# Fitting a Small Binder to the Helix-and-Strand Face of a Histidine Kinase

## The surface and the starting design

The binder covers a face of the target built from two kinds of structure. One side is helical and largely nonpolar. The other is a strand, whose exposed backbone can pair with a strand of the binder and whose side chains include several charged ones. The target is a sensor histidine kinase from Actinomycetes, perhaps a single domain of it. Structures and outcomes alike were inferred with a structure prediction model, not measured.

Target sequence: MPRVNLGYETALYFCVTEALANAAKHASATRVDVRVHVDGPWVVAEVEDDGVGGAHLGKGTGLAGLDRRLAGLGGHLTVTSPQGGPTVIRAEVPCVS

Starting binder, 63 residues: SFFEKFKKLIKKFAKKSGFPAALYIKEKEDELTVSLVKGKLKFEEIKKAIPEATEEAYLEYIN

The predicted pose of the binder on its target:
Amino acid sequence: MPRVNLGYETALYFCVTEALANAAKHASATRVDVRVHVDGPWVVAEVEDDGVGGAHLGKGTGLAGLDRRLAGLGGHLTVTSPQGGPTVIRAEVPCVS
Amino acid sequence: SFFEKFKKLIKKFAKKSGFPAALYIKEKEDELTVSLVKGKLKFEEIKKAIPEATEEAYLEYIN
């Protein structure tokens, strides 16, 4: 596993925590998959749930704050959550180069 | 240690939320996958969702 800056590691943990909390709040979700892996120059944390979708980076969401934090670190947060699901929340941060 | 922190986080979430009945962890050199299945499902249903699940791992998690 490549070395990840502590601030980046923390941002990934918060993203996974928030994604898991969202999955739990949507009672229709029955399965959640968390994947943490290396993708080229990136370390990626990805959370997918089989819920009803509709998640977004709207105001007042924990994801919006994390998106801003990741962007400031050179990372990226993506939310893909069509109505009817699935919801995929993907956070990526640079590997140390 | 990096993957261990994520495993710990996800196990804590599973215990507190009652989601799921089964926890399956697959770890490779550069990849960690954790699959959680809602705890109200019977093992048969969990096996469909997580083919790698075993009844032994399921019972240990629930208890």

In the starting model, the binder's first helix lay against the target's helices, with Phe6, Leu9 and Phe13 facing residues such as Leu12, Val16 and Leu20. Its second strand, around residues 31 to 38, paired with the target strand running from Arg31 to Val38. Each trial below changed the current lead, and its mutations were kept only if the prediction improved.

## Trial 1: F6W, L9Y and D30E

Phe6, on the first helix, touched the target's Leu12, Tyr13, Val16 and Val36, and Leu9 touched Val16. Asp30, in the loop before the second strand, contacted Val38 and paired with it backbone to backbone. In simulations of the complex with the target, the triple variant was predicted to bind about as favorably as the current lead, so the starting design was retained. Trp6 kept all four of Phe6's contacts, Tyr9 met Tyr13 instead of Val16, and Glu30 kept both interactions with Val38. The likely reason for the small effect is that each replacement resembled the original in character: aromatic, largely nonpolar or acidic.

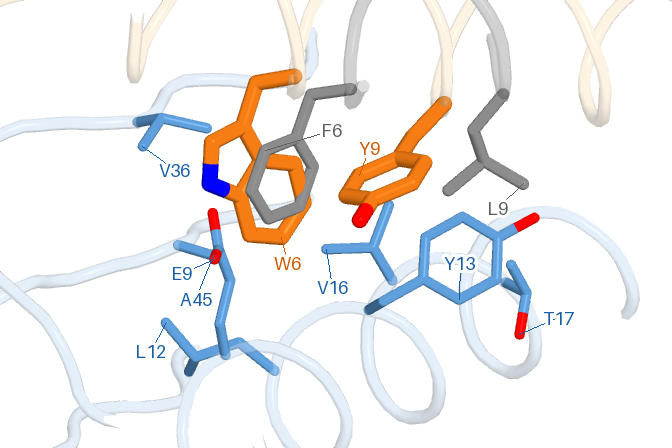
F6W and L9Y near the target's Leu12, Tyr13 and Val16, with the old side chains in gray, the new ones in orange and the target's residues in blue. These views use one predicted model apiece and draw its polar contacts as dashes; only those that persist from model to model count as bonds in the text.

## Trial 2: S35I

Ser35, on the second strand, hydrogen-bonded to the target's Arg31 and Asp33. With S35I, the binder was predicted to bind the target about as tightly, and the mutation was not carried forward. Ile35 lay against the same two residues without hydrogen bonds. The added nonpolar contact may have roughly offset the lost polar ones.

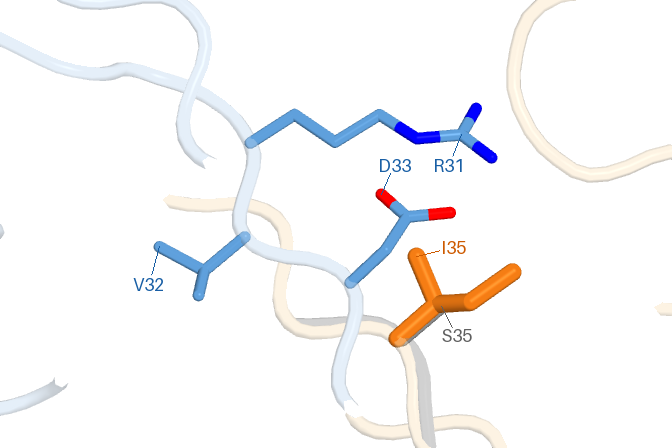
S35I beside the target's Arg31, Val32 and Asp33.

## Trial 3: V37M

Val37, near the end of the same strand, made only slight contact with the target's Thr30 and Arg31. Here V37M raised predicted binding, and it became part of the current lead. Met37 settled against Arg31. Its longer side chain probably covered more of the target than valine could, and because this mutation was made alone, the predicted gain belongs to it.

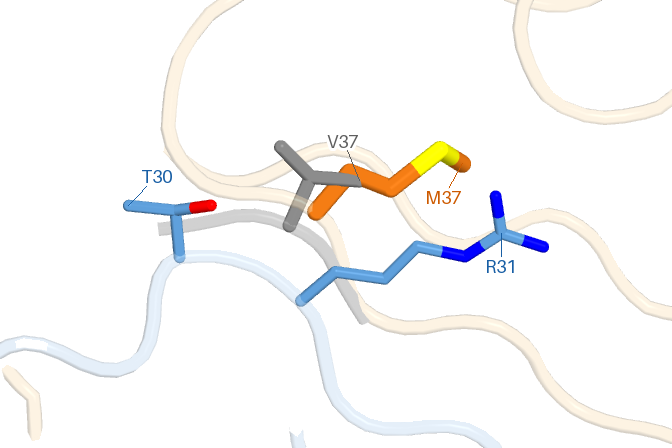
V37M beside the target's Thr30 and Arg31.

## Trial 4: L32Y

Leu32, early in the second strand, was joined to the target's Val36 by a backbone-to-backbone hydrogen bond. In simulations of the complex, the L32Y variant was predicted to bind less favorably than the current lead, and leucine was kept. The backbone bond survived, but Met37 lost its contact with Arg31. Elsewhere, the binder's Val34 gained contact with the target's Val34, and Ser35 hydrogen-bonded to Arg31. The bulkier, more polar tyrosine may have disturbed its neighbors, though the contacts don't settle the matter.

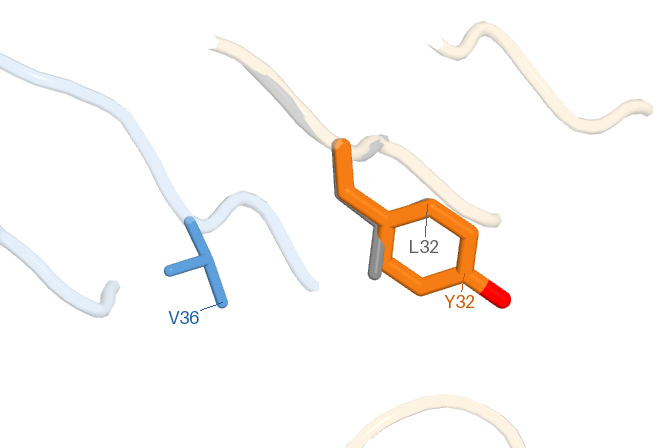
L32Y beside the target's Val36.

## Trial 5: F3Y, E29D and L36M

Phe3, at the start of the first helix, touched the target's Met1 and Val36. Glu29, in the loop, came only slightly near Met1, while Leu36, on the strand, bonded through its backbone to Val32. With these three mutations, the binder was predicted to bind the target less tightly, and none was kept. Tyr3 met Pro2 and Val36 but no longer Met1, and Asp29 had no lasting contact. Met36 kept the backbone bond and added side-chain contact with Val32, while Met37 again lost Arg31. A hydroxyl group among nonpolar neighbors may have been a poor exchange at position 3, but the trial can't separate the three changes.

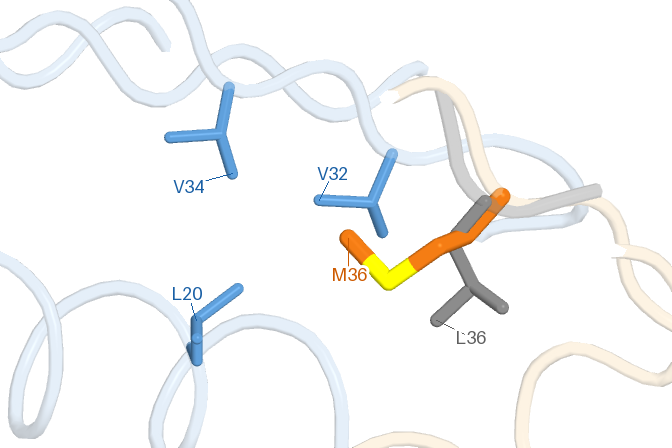
L36M near the target's Leu20, Val32 and Val34.

## Trial 6: T33S, V34A, M37V and A49I

Thr33 lay lightly against the target's Val34 and Arg35. The binder's Val34 paired with the target's Val34 through the backbone, and Met37 touched Arg31. Ala49, on the second helix, used its backbone to hydrogen-bond to Arg31. Here the four mutations together lowered predicted binding sharply, and the current lead stood. The model could not place this variant reliably, so its contacts can't be read. Three of the mutations trimmed side chains along the strand, which may have weakened its hold.

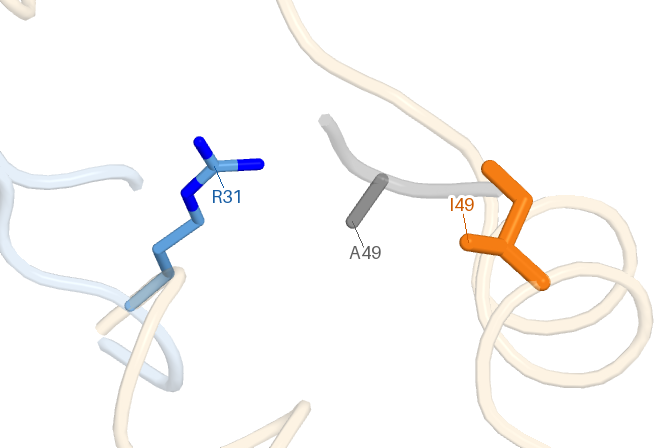
A49I near the target's Arg31, with the variant laid onto the earlier design's pose.

## Trial 7: F6Y, E29G and L32A

Phe6 still touched the target's Leu12, Tyr13, Val16 and Val36. Glu29 approached Met1, and Leu32 held its backbone bond to Val36. In simulations of the complex, the triple variant was predicted to bind far less favorably than the current lead and was set aside. Tyr6 kept only Val16 and Val36. Gly29 remained near Met1, and Ala32 kept the backbone bond. Contacts from Lys5 to Glu9 and from Leu9 to Val16 disappeared, as did the salt bridge between Glu31 and the target's Arg35. Phe13, Phe19 and Thr33 gained contacts with Thr17, Ala24 and Arg35, respectively. Tyrosine's hydroxyl may have suited this nonpolar site poorly, but the other two mutations could also have contributed.

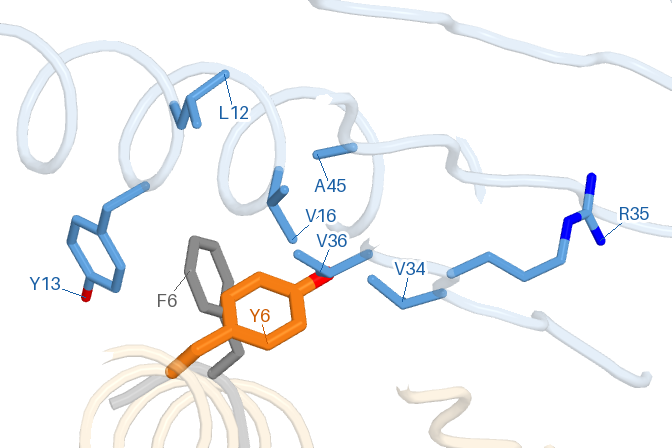
F6Y near the target's Leu12, Tyr13, Val16 and Val36.

## Trial 8: D30N, T33R, S35F and K42S

Asp30 paired with the target's Val38, Thr33 had its slight contacts with Val34 and Arg35, and Ser35 hydrogen-bonded to Asp33. Lys42, in a loop, had no lasting contact with the target. With all four mutations, the binder was predicted to bind less tightly, and none was carried forward. Asn30 kept its pairing and added a side-chain hydrogen bond to the backbone of Met1. Arg33 formed a salt bridge with Asp33 and touched Arg35, Phe35 lay against Asp33, and Ser42 touched nothing. These contacts look richer than before, so they do not explain the decline.

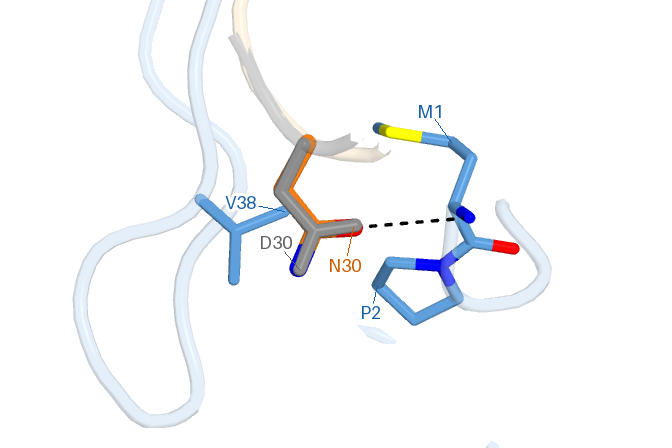
D30N near the target's Met1, Pro2 and Val38.

## Trial 9: F2L

Phe2, near the tip of the first helix, touched the target's Met1, Glu9, Val36 and Val43. Here F2L lowered predicted binding, and phenylalanine was kept. Leu2 held on to Met1 and Glu9 but lost both valines. The smaller side chain probably filled less of this nonpolar site, and with only one mutation made, the predicted loss can be assigned to it.

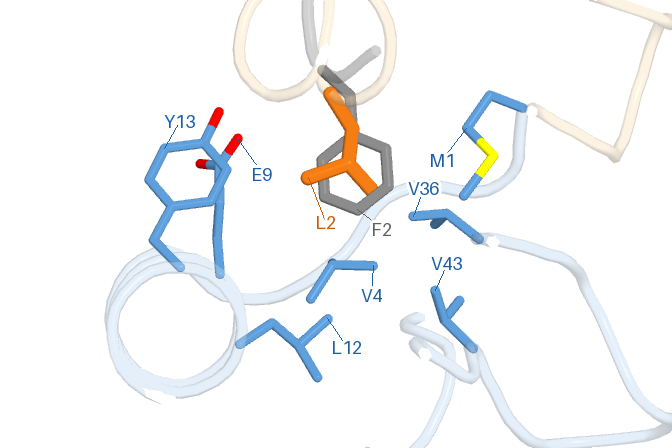
F2L near the target's Met1, Glu9, Val36 and Val43.

## Trial 10: F2Q, E31T and A49Y

Phe2 had the same four contacts. Glu31, at the start of the second strand, touched the target's Arg35 and His37 and formed a salt bridge with Arg35. Ala49 bonded to Arg31 through its backbone. In simulations of the complex, this variant was predicted to bind less favorably than the current lead, which remained unchanged. Gln2 hydrogen-bonded to the backbone of Met1 and touched that residue but nothing else. Thr31 kept only His37, Tyr49 had no lasting contact, and Lys5 lost Glu9. Replacing a nonpolar ring with a polar side chain at position 2 may have been costly, though the other losses could matter as much.

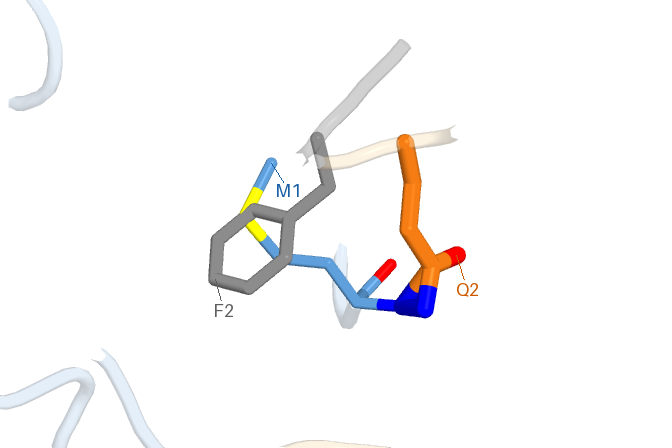
F2Q near the target's Met1, with the old binder laid onto the new pose.

## Trial 11: T33R, S35I, K40V and A53E

Thr33 sat lightly by the target's Val34 and Arg35, and Ser35 hydrogen-bonded to Asp33. Lys40 and Ala53, both in loops, had no lasting contact. With these four mutations, the binder was predicted to bind the target more tightly, and all four joined the current lead. Arg33 formed a salt bridge with Asp33 and touched Arg35, despite lying close to the like charges of Arg31 and Arg35. Ile35 contacted Arg31 and Asp33, Val40 and Glu53 touched nothing, and Met37 lost Arg31. The attraction between Arg33 and Asp33 may have helped, but no single mutation can be credited.

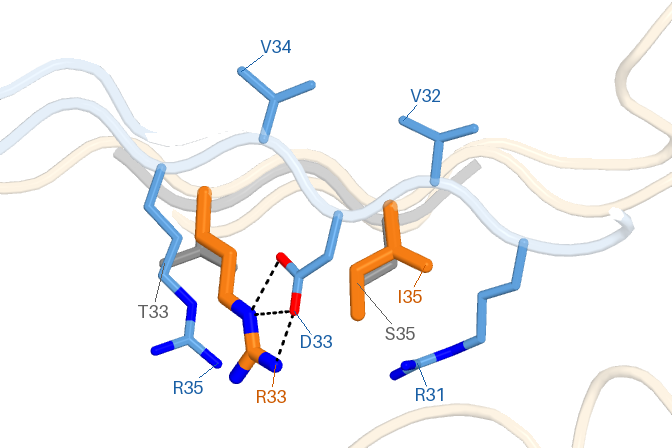
T33R and S35I near the target's Arg31, Asp33 and Arg35.

## Trial 12: L9Y, L32I, R33M and K38D

Leu9 touched the target's Tyr13 and Val16, and Leu32 bonded to Val36 through its backbone. Arg33 had its salt bridge with Asp33. Lys38, at the end of the strand, touched Thr30 and paired with it through the backbone. Here the four mutations lowered predicted binding, and none was kept. Tyr9 retained only Tyr13, Ile32 added side-chain contact with Val36, and Asp38 preserved both interactions with Thr30. Met33 made only slight contact with Val34 and Arg35. Elsewhere, Phe2 gained Leu12 and Glu31 gained Arg35, while Lys5 lost contact with Glu9. Losing the charge pairing at position 33 is a plausible cause, but not an isolated one.

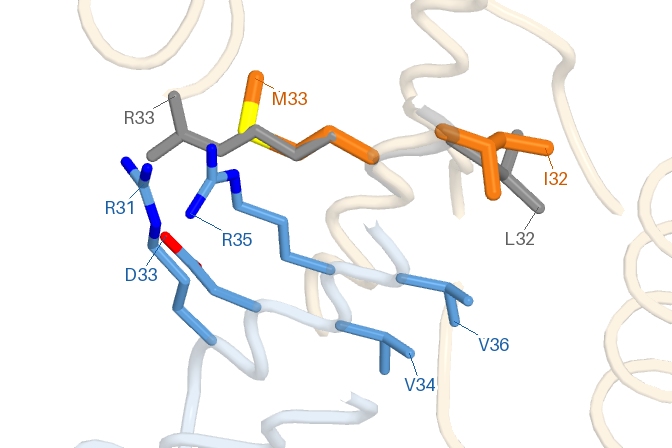
R33M and L32I near the target's Asp33, Arg35 and Val36.

## Trial 13: F2W, I10Y, L32Y and K38F

Phe2 now touched the target's Met1, Val4, Glu9, Val36 and Val43, while Ile10, on the first helix, touched Val34. Leu32 and Lys38 had their backbone bonds to Val36 and Thr30, and Lys38 also contacted Thr30. In simulations of the complex, this variant was predicted to bind far less favorably than the current lead and was dropped. Trp2 touched Met1, Glu9 and Leu12 but none of the three valines. Tyr10 reached Val16, Leu20 and Val34, and Leu9 gained Leu20. Both strand mutations kept their backbone bonds, but Phe38 lost its other contact, and Lys5 lost its salt bridge with Glu9. Tryptophan may have been too large to settle where phenylalanine had been.

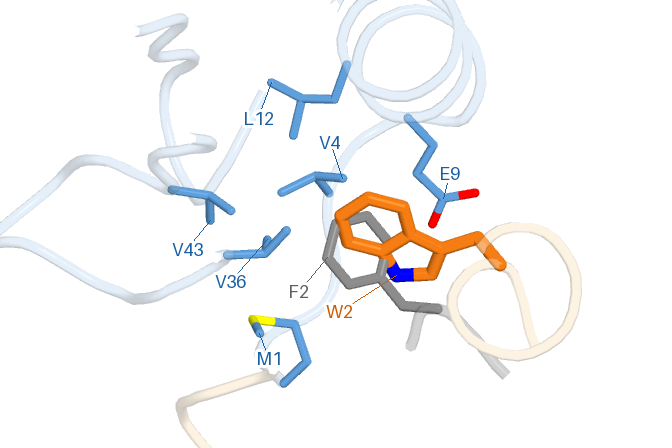
F2W near the target's Met1, Val4, Glu9, Leu12, Val36 and Val43.

## Trial 14: D30N, L36M, M37V and I62K

Asp30 paired with and touched the target's Val38, and its side chain hydrogen-bonded to the backbone of Met1. Leu36 touched Leu20 and Val32, with a backbone bond to the latter. Met37 lay lightly by Thr30 and Arg31, and Ile62, near the chain's end, touched nothing. With the four mutations, the binder was predicted to bind less tightly, and the current lead was unchanged. Asn30 reproduced all of Asp30's interactions. Met36 lost Leu20, Val37 kept only slight contact with Thr30, and Lys62 touched nothing. Lys38 gained a side-chain hydrogen bond to the backbone of Ala27. The reduced nonpolar contact along the strand may have contributed.

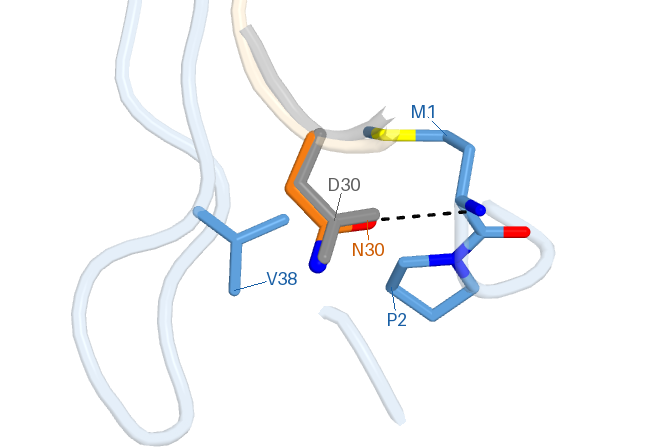
D30N near the target's Met1, Pro2 and Val38.

## Trial 15: F3L, V34I and L36Y

Phe3 touched the target's Met1 and Val36, and the binder's Val34 paired with the target's Val34. Leu36 contacted Leu20 and Val32 and bonded to Val32 through its backbone. Here the three mutations together raised predicted binding, and all were carried forward. Leu3 kept both contacts, Ile34 kept its pairing, and Tyr36 kept Val32 but not Leu20. Asp30 gained contact with Met1 while losing its contact and pairing with Val38. The contacts don't explain the improvement, nor do they show which mutation mattered.

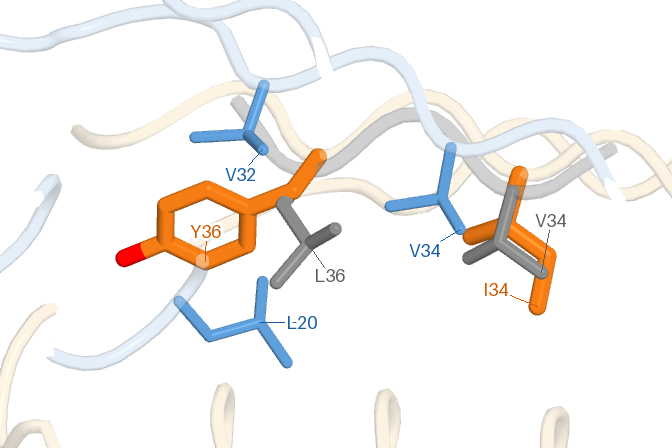
L36Y and V34I near the target's Leu20, Val32 and Val34.

## Trial 16: I10Y, E31M, Y36W and A49L

Ile10 touched the target's Val34, Glu31 touched His37, and Tyr36 contacted Val32 while bonding to it through the backbone. Ala49 held its backbone bond to Arg31. In simulations of the complex, this variant was predicted to bind far less favorably than the current lead, and none of its mutations was kept. Trp36 actually gained Leu20 and Val34, and Met31 kept His37. However, Tyr10 lost lasting contact with the target, and Leu49 lost its hydrogen bond. Lys5, Phe13 and Met37 gained Tyr13, Val32 and Arg31, respectively, while Asp30 lost Met1. The decline may have come from positions 10 and 49 rather than from poor contact at 36.

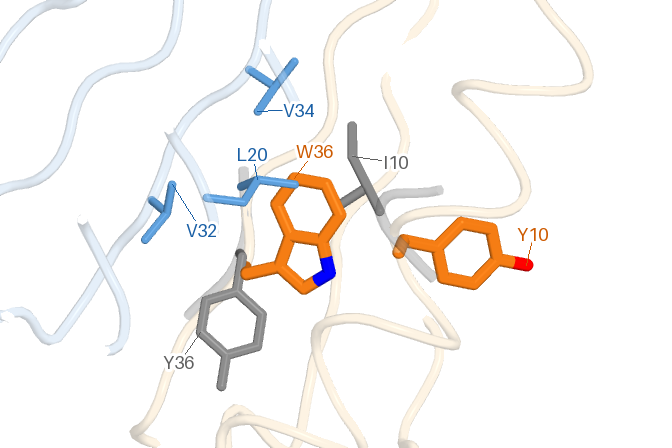
Y36W and I10Y near the target's Leu20, Val32 and Val34.

## Trial 17: L3F, Y36A and I46L

Leu3 touched the target's Met1 and Val36, and Tyr36 held Val32 by both side-chain contact and a backbone bond. Ile46, on the second helix, had no lasting contact. With these mutations, the binder was predicted to bind the target far less tightly, and the current lead was retained. Phe3 kept both contacts, and Leu46 still touched nothing. Ala36 kept only the backbone bond. Gains by Lys5 with Tyr13, Leu9 with Leu20 and Phe19 with Ala29 did not compensate. Loss of the tyrosine side chain is a likely contributor.

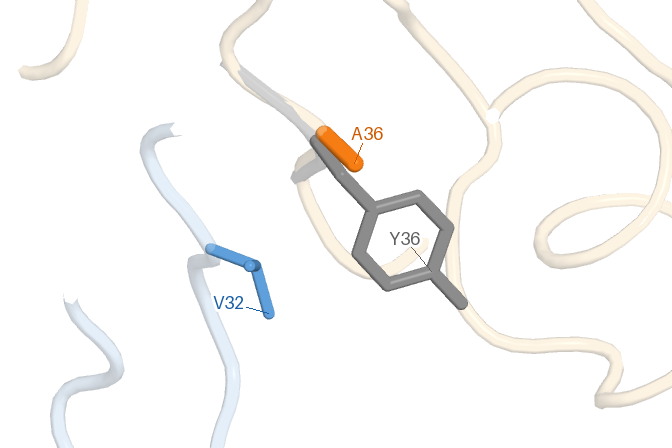
Y36A beside the target's Val32.

## The final design

The best design was the one reached in trial 15. It combined F3L, T33R, V34I, S35I, L36Y, V37M, K40V and A53E, and its predicted binding was far better than that of the starting design.

Final binder: SFLEKFKKLIKKFAKKSGFPAALYIKEKEDELRIIYMKGVLKFEEIKKAIPEETEEAYLEYIN

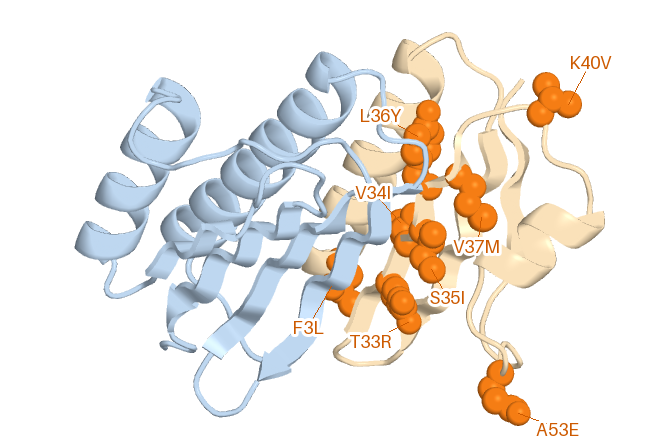
The whole final complex, with the target in pale blue, the binder in pale orange and the side chains that differ from the start as orange spheres.

## What this target wants from a binder

The predictions favor a nonpolar helix against the target's helices. Position 2 wants phenylalanine: leucine alone was predicted to be worse, and glutamine and tryptophan appeared only in losing combinations. Position 6 favors a large aromatic without a hydroxyl, since tryptophan was tolerated but tyrosine fell in a losing set. Leucine or phenylalanine can serve at position 3, and isoleucine looks safest at 10. Lys5 complements the target's Glu9, although it was never varied.

Along the strand, backbone pairing is necessary groundwork but not enough, because several variants with weaker predicted binding preserved it. Position 32 favors leucine, and 34 favors valine or isoleucine. Position 37 favors methionine, whose predicted benefit was seen in isolation. Arginine at 33 can pair with the target's Asp33, but it appeared in both a winning and a losing combination, so its partners matter. Isoleucine at 35 was neutral alone and part of a winning set. Tyrosine at 36 belongs to the best design, while alanine and tryptophan there appeared only in sets predicted to be much weaker.

The predictions advise against shrinking the strand's nonpolar side chains, placing polar groups in the helix's nonpolar contacts, or enlarging Ala49, though the evidence on that last point comes only from combined mutations. More contacts did not always mean stronger predicted binding, so each promising combination is best taken apart and tested one mutation at a time.